The binder covered an exposed strand edge on its target and the face of the helix beside it. Along the strand, backbone groups were free to pair with another strand. The helix offered a mix of greasy and charged side chains, and aromatic rings lay at one end of the site. The target was a bacterial protein containing an AsnC/Lrp transcription regulator ligand binding domain, and the binder was a 65-residue minibinder. None of these designs was made or assayed, so every structure and outcome here is a computed prediction.

Target sequence: MKNLEAAGIIQGYSALVDQKACGFPITCLVRIRLANHAQDTVQAFEQKIAETDAVLDCYLMTGGADYELRVVARSLDDYEQLVRQTIQTLPGIASIETSFAYGVVKKSRILPVMAQKGA

Starting binder: GIVIVRLRAEYRNNGRPLKHTISFPFPDDLSEEERAEREAMVERVAEMMRRDAISFEVEVERRNN

This is the structural model for those sequences.
């Protein structure tokens, strides 16, 4: 374990928690398209996302959207207000498509490779 | 099956349009209580989305099985 930390392979530790019990029953998958890819537009968006604790993941995407976010919220009202106050104020946002997860079939943070023993 | 209700609003974002779409699922197996709660939630979110919107529309889509 310590050797993996020193090598930067293990970046930290966290508990697996019940998101609903912690007061965040809402999970939204959010697809964002920028109107342009100027450096200032990209930097402003990515900086704002980095500052936003409710955004748990943000991926650069191939396909019809530029980014896909996983966002947690206390309610859909809180989610809409977060988007209005945080993302919609940024220059260069062309579209936001929000879908929320109404069920969880599987949720894992365990990499397949970590289940194998090394030789 | 499932019915998807989509709320679509368009806003002004620094002189350009910005579109926001929020989708709400209504699976056929929702209880009356869950349906009423979700319908109330859709109404509250729609009210918030309409503020300062250039346009607002509701789309209903049924997805088979």

At the start, the binder's second strand ran along the target's edge, with Lys19, Thr21 and Ser23 making backbone hydrogen bonds to the target's stretch from Ala94 to Thr98. The binder's helix lay against the target's Leu76, Asp77 and Glu80. Each step edited the template, meaning the best design so far, and was compared with it. Edits carried forward only when they produced a new template.

The first step changed lysine 19 to proline and isoleucine 22 to threonine, and predicted binding stayed about the same. Proline has no backbone NH to donate, and it lost the hydrogen bond to the target's Ala94 while keeping the one to Ile96 and resting on Ser95. Thr22 touched the target's Phe100 as well as Thr98. A loss and a gain may have cancelled, and neither edit was kept.

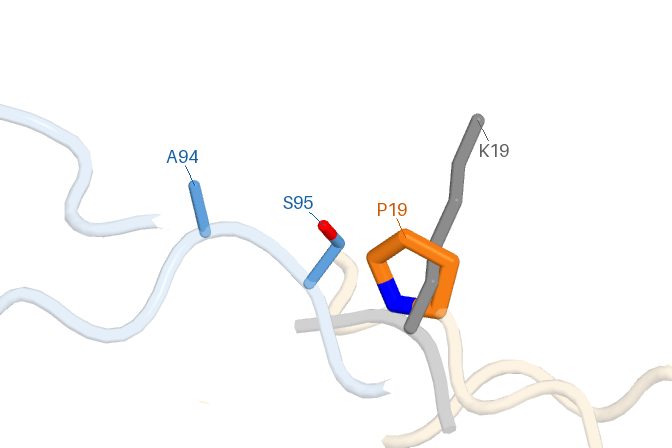
Lysine 19 to proline near Ala94 and Ser95, with the old side chain in gray, the new one in orange and target residues in blue. Each close-up shows one of several predicted models, with close polar atoms joined by dashes; the text follows the consensus of the predictions, so the two can differ.

Next came serine 23 to methionine, also in the second strand, with no real change in predicted binding. Both residues held the target's Thr98 through the backbone, and the longer side chain found no partner of its own.

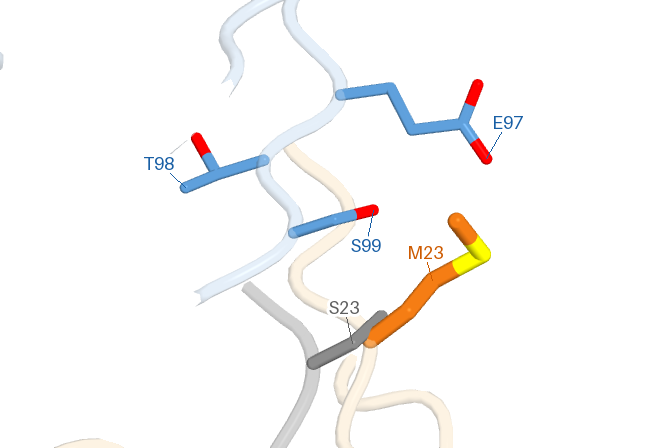
Serine 23 to methionine beside the target's Glu97, Thr98 and Ser99.

With asparagine 13 to valine and histidine 20 to arginine, the design was predicted to bind better. Val13, in the first strand, gave up hydrogen bonds to the target's backbone at Gln88 and Leu90 and only grazed Gln88. Arg20 lost histidine's hydrogen bonds to Gln88 and Thr98, but still lay on Val83 and Ile96 and formed a salt bridge with Glu80, despite the target's positive Arg84 nearby. That bridge was a plausible source of the gain, though this step could not separate the edits. Both entered the template.

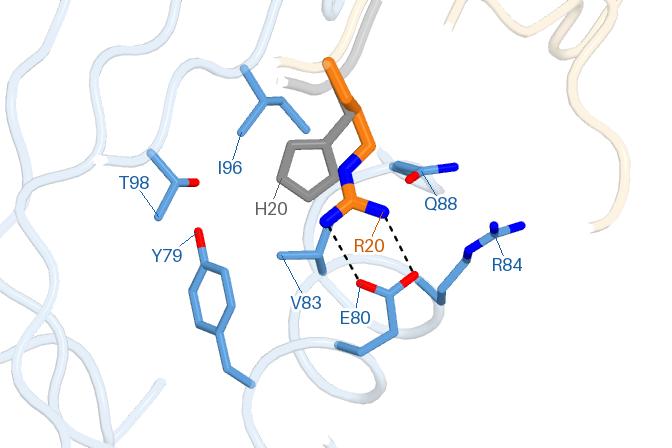
Histidine 20 to arginine among the target's Glu80, Val83, Arg84 and Ile96.

Changing isoleucine 22 to arginine gave a design predicted to bind worse. In this template Ile22 sat against the target's Thr98 and Phe100, whereas arginine left Phe100 and met Tyr79. A long, charged side chain probably fitted this largely nonpolar spot less well than a compact one.

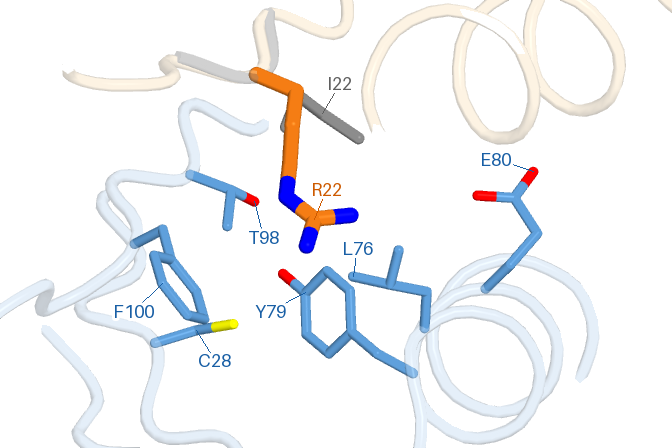
Isoleucine 22 to arginine near the target's Tyr79, Thr98 and Phe100.

Leucine 18 to glutamate, together with arginine 20 to methionine, was predicted to bind far worse. No reliable bound arrangement emerged, so the new contacts could not be read. Leu18 had covered the target's Gln88 and Ile93, where a charge might be hard to accommodate, and methionine could not replace the salt bridge to Glu80. Either edit could have been responsible.

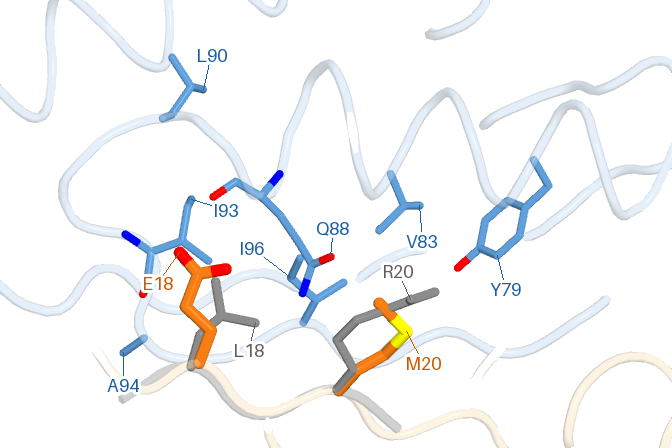
Leucine 18 to glutamate and arginine 20 to methionine, with the target's Val83, Gln88, Ile93 and Ile96.

The following step combined arginine 20 to serine with arginine 44 to aspartate, and the modelled binding was worse. Little Ser20 only brushed the target's Gln88 and Ile96. In the binder's helix, Arg44 had formed a salt bridge with the target's Asp77; aspartate lost it and brought a negative charge toward an acidic patch. A new bridge from the binder's Arg51 to Glu80 apparently did not compensate.

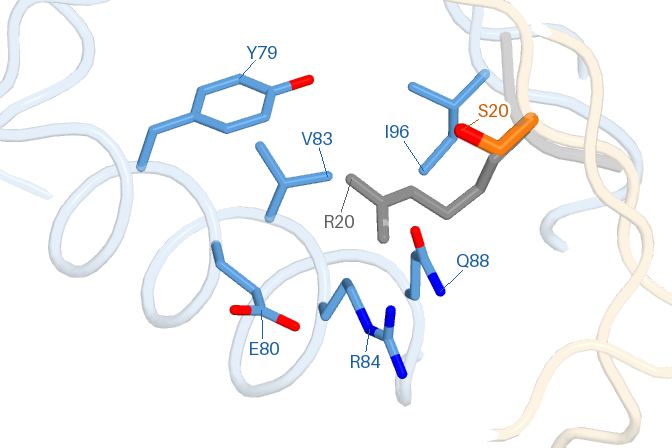
Arginine 20 to serine, with the target's Glu80, Val83, Gln88 and Ile96.

For arginine 20 to leucine plus methionine 48 to threonine, the prediction was far worse binding. Leu20 still covered the target's Val83 and Ile96 but had no charge to offer Glu80. Thr48, in the helix, kept its contact with Glu80 and its backbone hydrogen bond to Arg84, yet no longer reached Asp77. Both losses may have contributed.

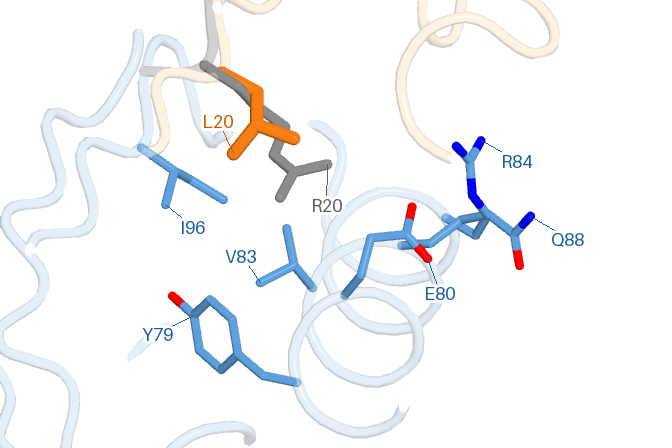
Arginine 20 to leucine near the target's Glu80, Val83 and Ile96.

Arginine 20 to phenylalanine and proline 27 to glutamate produced a binder predicted to bind worse. The ring nestled against the target's Tyr79, Val83 and Ile96, and Glu27, at the end of the second strand, made fuller contact with Tyr102 than proline had. The extra packing did not seem to make up for the missing bridge to Glu80.

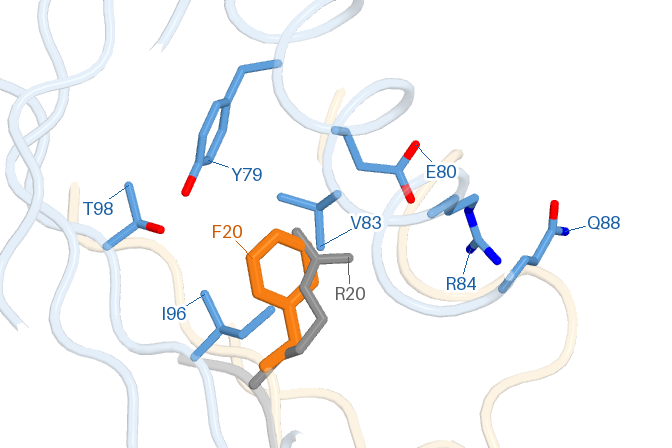
Arginine 20 to phenylalanine among the target's Tyr79, Glu80, Val83 and Ile96.

On its own, arginine 44 to histidine was predicted to bind better, and it joined the template. The salt bridge to the target's Asp77 became a hydrogen bond. That exchange does not obviously explain a gain, though a shorter, less flexible side chain may have met the aspartate at a smaller cost in lost motion.

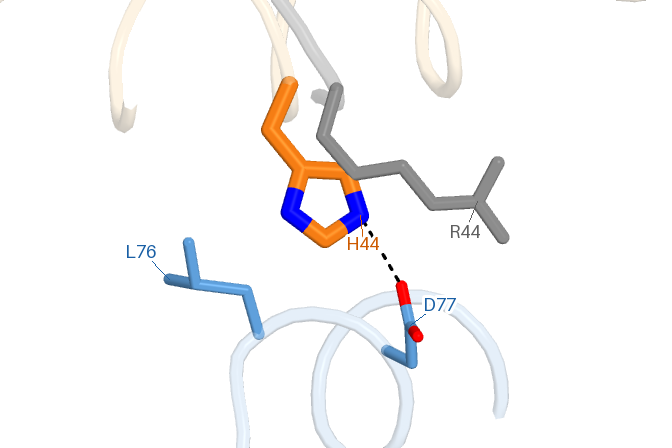
Arginine 44 to histidine beside the target's Leu76 and Asp77.

Isoleucine 2 to glutamate was then paired with isoleucine 22 to threonine, and this design too was predicted to bind better. Position 2, in the first strand, had no lasting contact with the target just before or after the edit. Thr22, branched like isoleucine but smaller and more polar, kept the same partners, Thr98 and Phe100. Nearby, the binder's Arg20 picked up a hydrogen bond to the target's Gln88. The contacts did not reveal which edit helped, and both were carried forward.

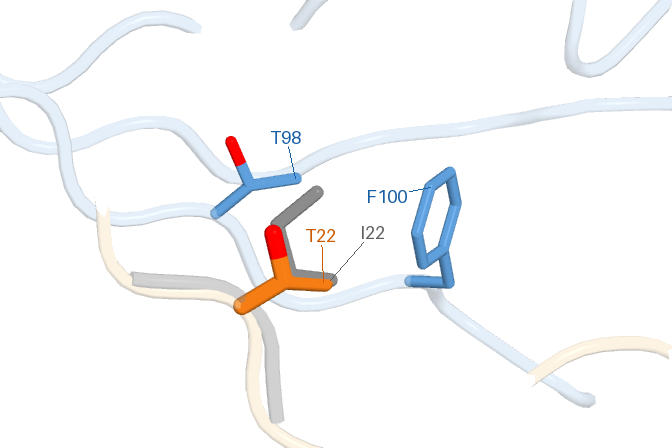
Isoleucine 22 to threonine against the target's Thr98 and Phe100.

A step with only arginine 20 to histidine restored the original residue and was predicted to bind worse. Histidine stayed on the target's Val83 and Ile96 and hydrogen-bonded to Thr98, but lost the links to Glu80 and Gln88. This isolated the value of arginine, probably because its long stem could cover the hydrophobic residues while its charged tip reached polar ones.

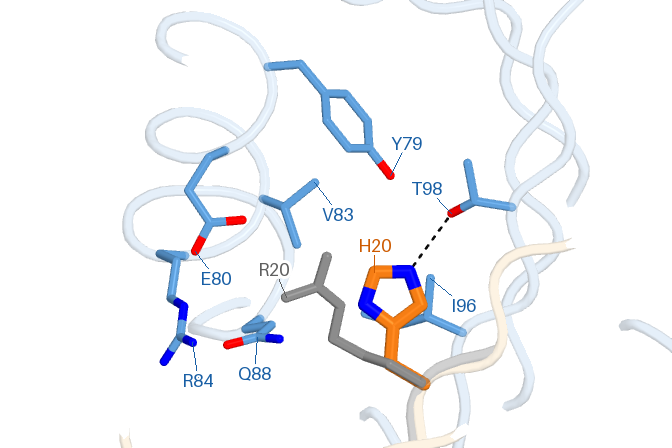
Arginine 20 to histidine, with the target's Glu80, Val83, Gln88, Ile96 and Thr98.

Methionine 48 to leucine with asparagine 64 to proline left predicted binding essentially level, so the template stood. Leucine reproduced methionine's contacts with the target's Leu76, Asp77 and Glu80, along with the backbone bond to Arg84, suggesting that either could fill this space. Position 64, in the binder's tail, stayed clear of the target.

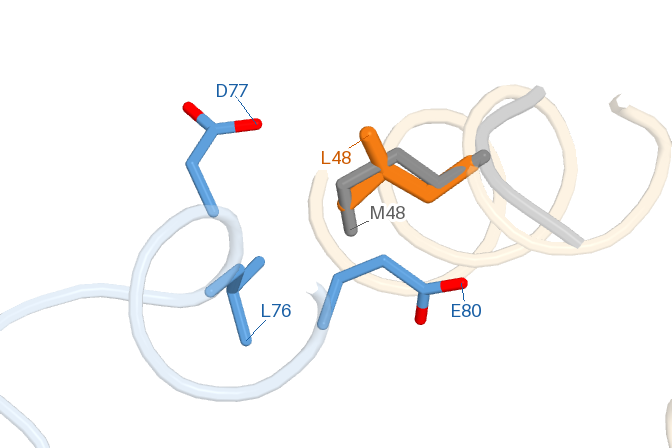
Methionine 48 to leucine against the target's Leu76, Asp77 and Glu80.

Serine 23 to methionine returned alongside valine 58 to glutamate, and the pair was predicted to bind worse. The backbone bond to the target's Thr98 survived, and position 58, in the third strand, made no steady contact either way, so the interface offered no explanation. Since Met23 had been neutral in an earlier template, one guess is that glutamate, a poorer strand former than valine, unsettled the binder's fold.

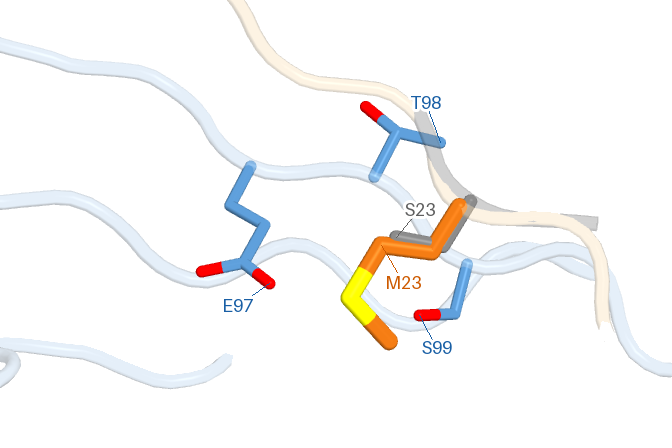
Serine 23 to methionine alongside the target's Glu97, Thr98 and Ser99.

Tried alone, lysine 19 to proline was predicted to bind worse. Proline again touched the target's Ser95 and gave up the backbone hydrogen bond to Ala94, which likely weakened the strand pairing. In the first step, the accompanying Thr22 may have masked this cost, although the template was different then.

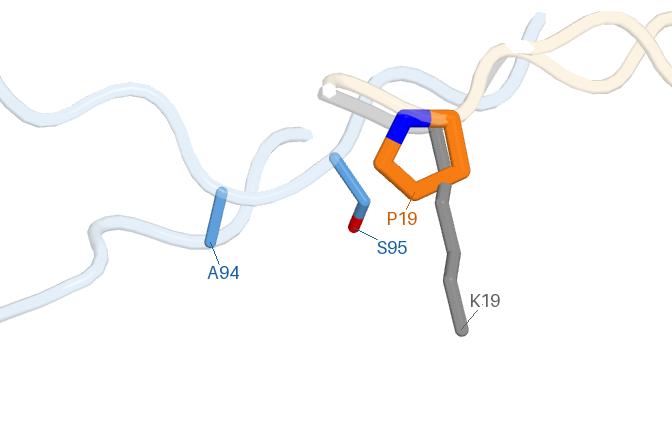
Lysine 19 to proline beside the target's Ala94 and Ser95.

Worse binding was also predicted for tyrosine 11 to asparagine with threonine 21 to valine. Position 11, in the first strand, lost its faint touch on the target's Arg84. Val21 kept the backbone bonds to Ile96 and Thr98 and added contact with Glu97, but the binder's Arg20 came away from Ile96. That shift might have mattered, though it could not be traced to either edit.

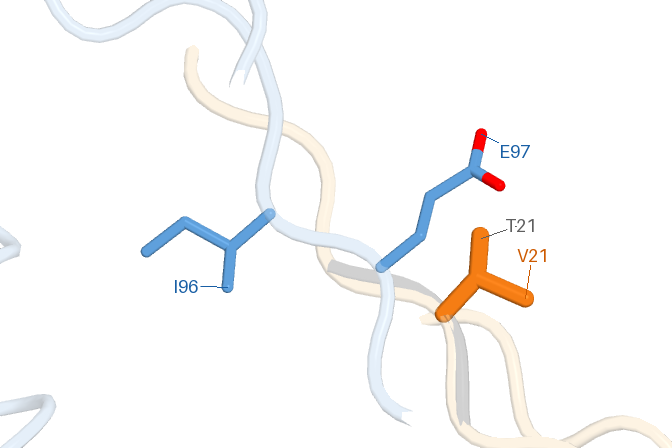
Threonine 21 to valine near the target's Ile96 and Glu97.

Valine 13 to alanine and aspartate 52 to glutamate made no appreciable difference to predicted binding, and were not kept. Alanine skimmed the target's Gln88 just as valine had. In the loop after the binder's helix, Asp52 had a salt bridge to the target's Arg84, and glutamate preserved it, suggesting that charge mattered more than length.

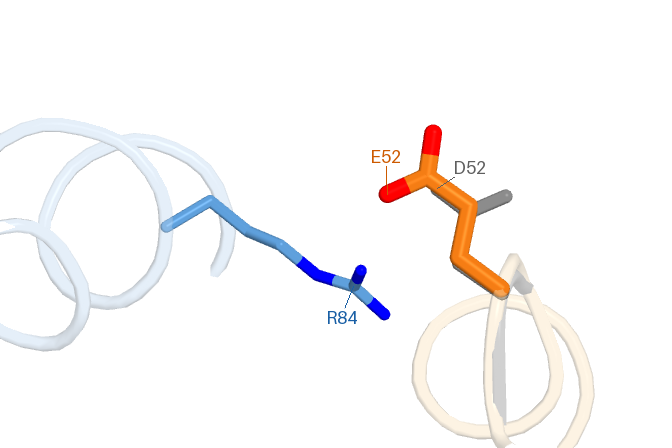
Aspartate 52 to glutamate beside the target's Arg84.

With arginine 20 to tyrosine and aspartate 52 to valine, the binder was predicted to bind far worse. Tyr20 lay on the target's Val83 and Ile96 without engaging Glu80 or Gln88, and Val52 touched Arg84 but could not pair with its charge. The backbone bonds from the binder's Met48 and Arg51 to Arg84 disappeared too. Losing so much of the polar network on the target's helix probably explained the large drop.

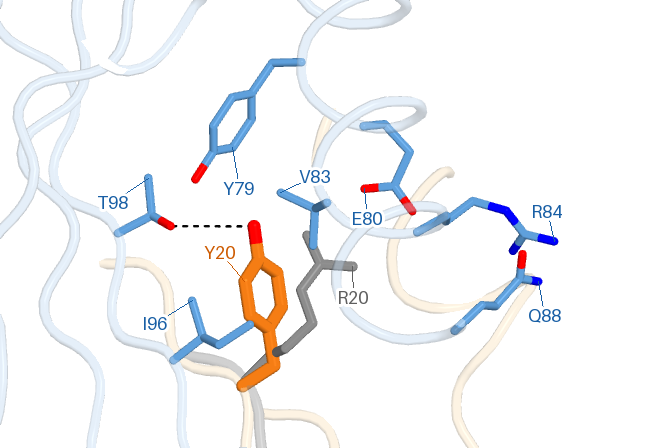
Arginine 20 to tyrosine among the target's Glu80, Val83, Gln88 and Ile96.

The best design overall carried isoleucine 2 to glutamate, asparagine 13 to valine, histidine 20 to arginine, isoleucine 22 to threonine and arginine 44 to histidine. It was predicted to bind far better than the starting binder, and its interface was modelled with confidence.

Final binder: GEVIVRLRAEYRVNGRPLKRTTSFPFPDDLSEEERAEREAMVEHVAEMMRRDAISFEVEVERRNN

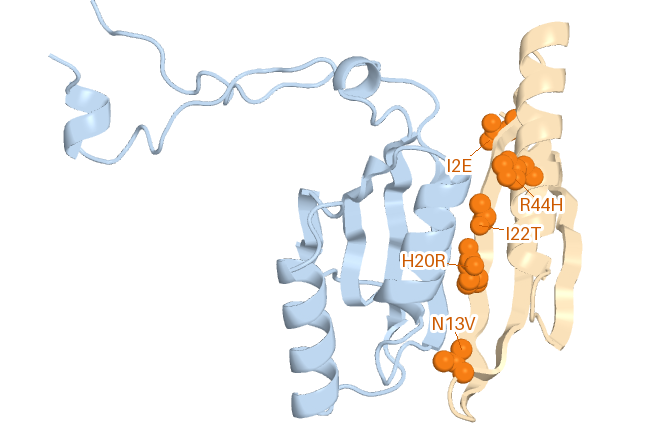
The final complex, with the target in pale blue, the binder in pale orange and the side chains that differ from the start as orange spheres.

On this target, the predictions favored unbroken backbone pairing from binder positions 19, 21 and 23 to the target's Ala94, Ile96 and Thr98, with no proline at 19. The clearest side-chain preference was arginine at 20, covering Val83 and Ile96 while reaching Glu80 and Gln88. Every design that replaced it was predicted to bind worse, although only histidine was tried alone. Against Thr98 and Phe100, position 22 suited a compact residue such as threonine, and arginine there was disfavored.

Facing the target's helix, the predictions favored histidine at 44 for Asp77, methionine or leucine at 48 over Leu76, Asp77 and Glu80, and an acidic residue at 52 for Arg84. The best design also kept the binder's Leu18 on the target's Ile93, and its Phe24, Met41 and Val45 around Phe100. Glutamate at 18, aspartate at 44, threonine at 48 and valine at 52 looked worth avoiding, with the caution that each appeared only in a design that had also lost Arg20.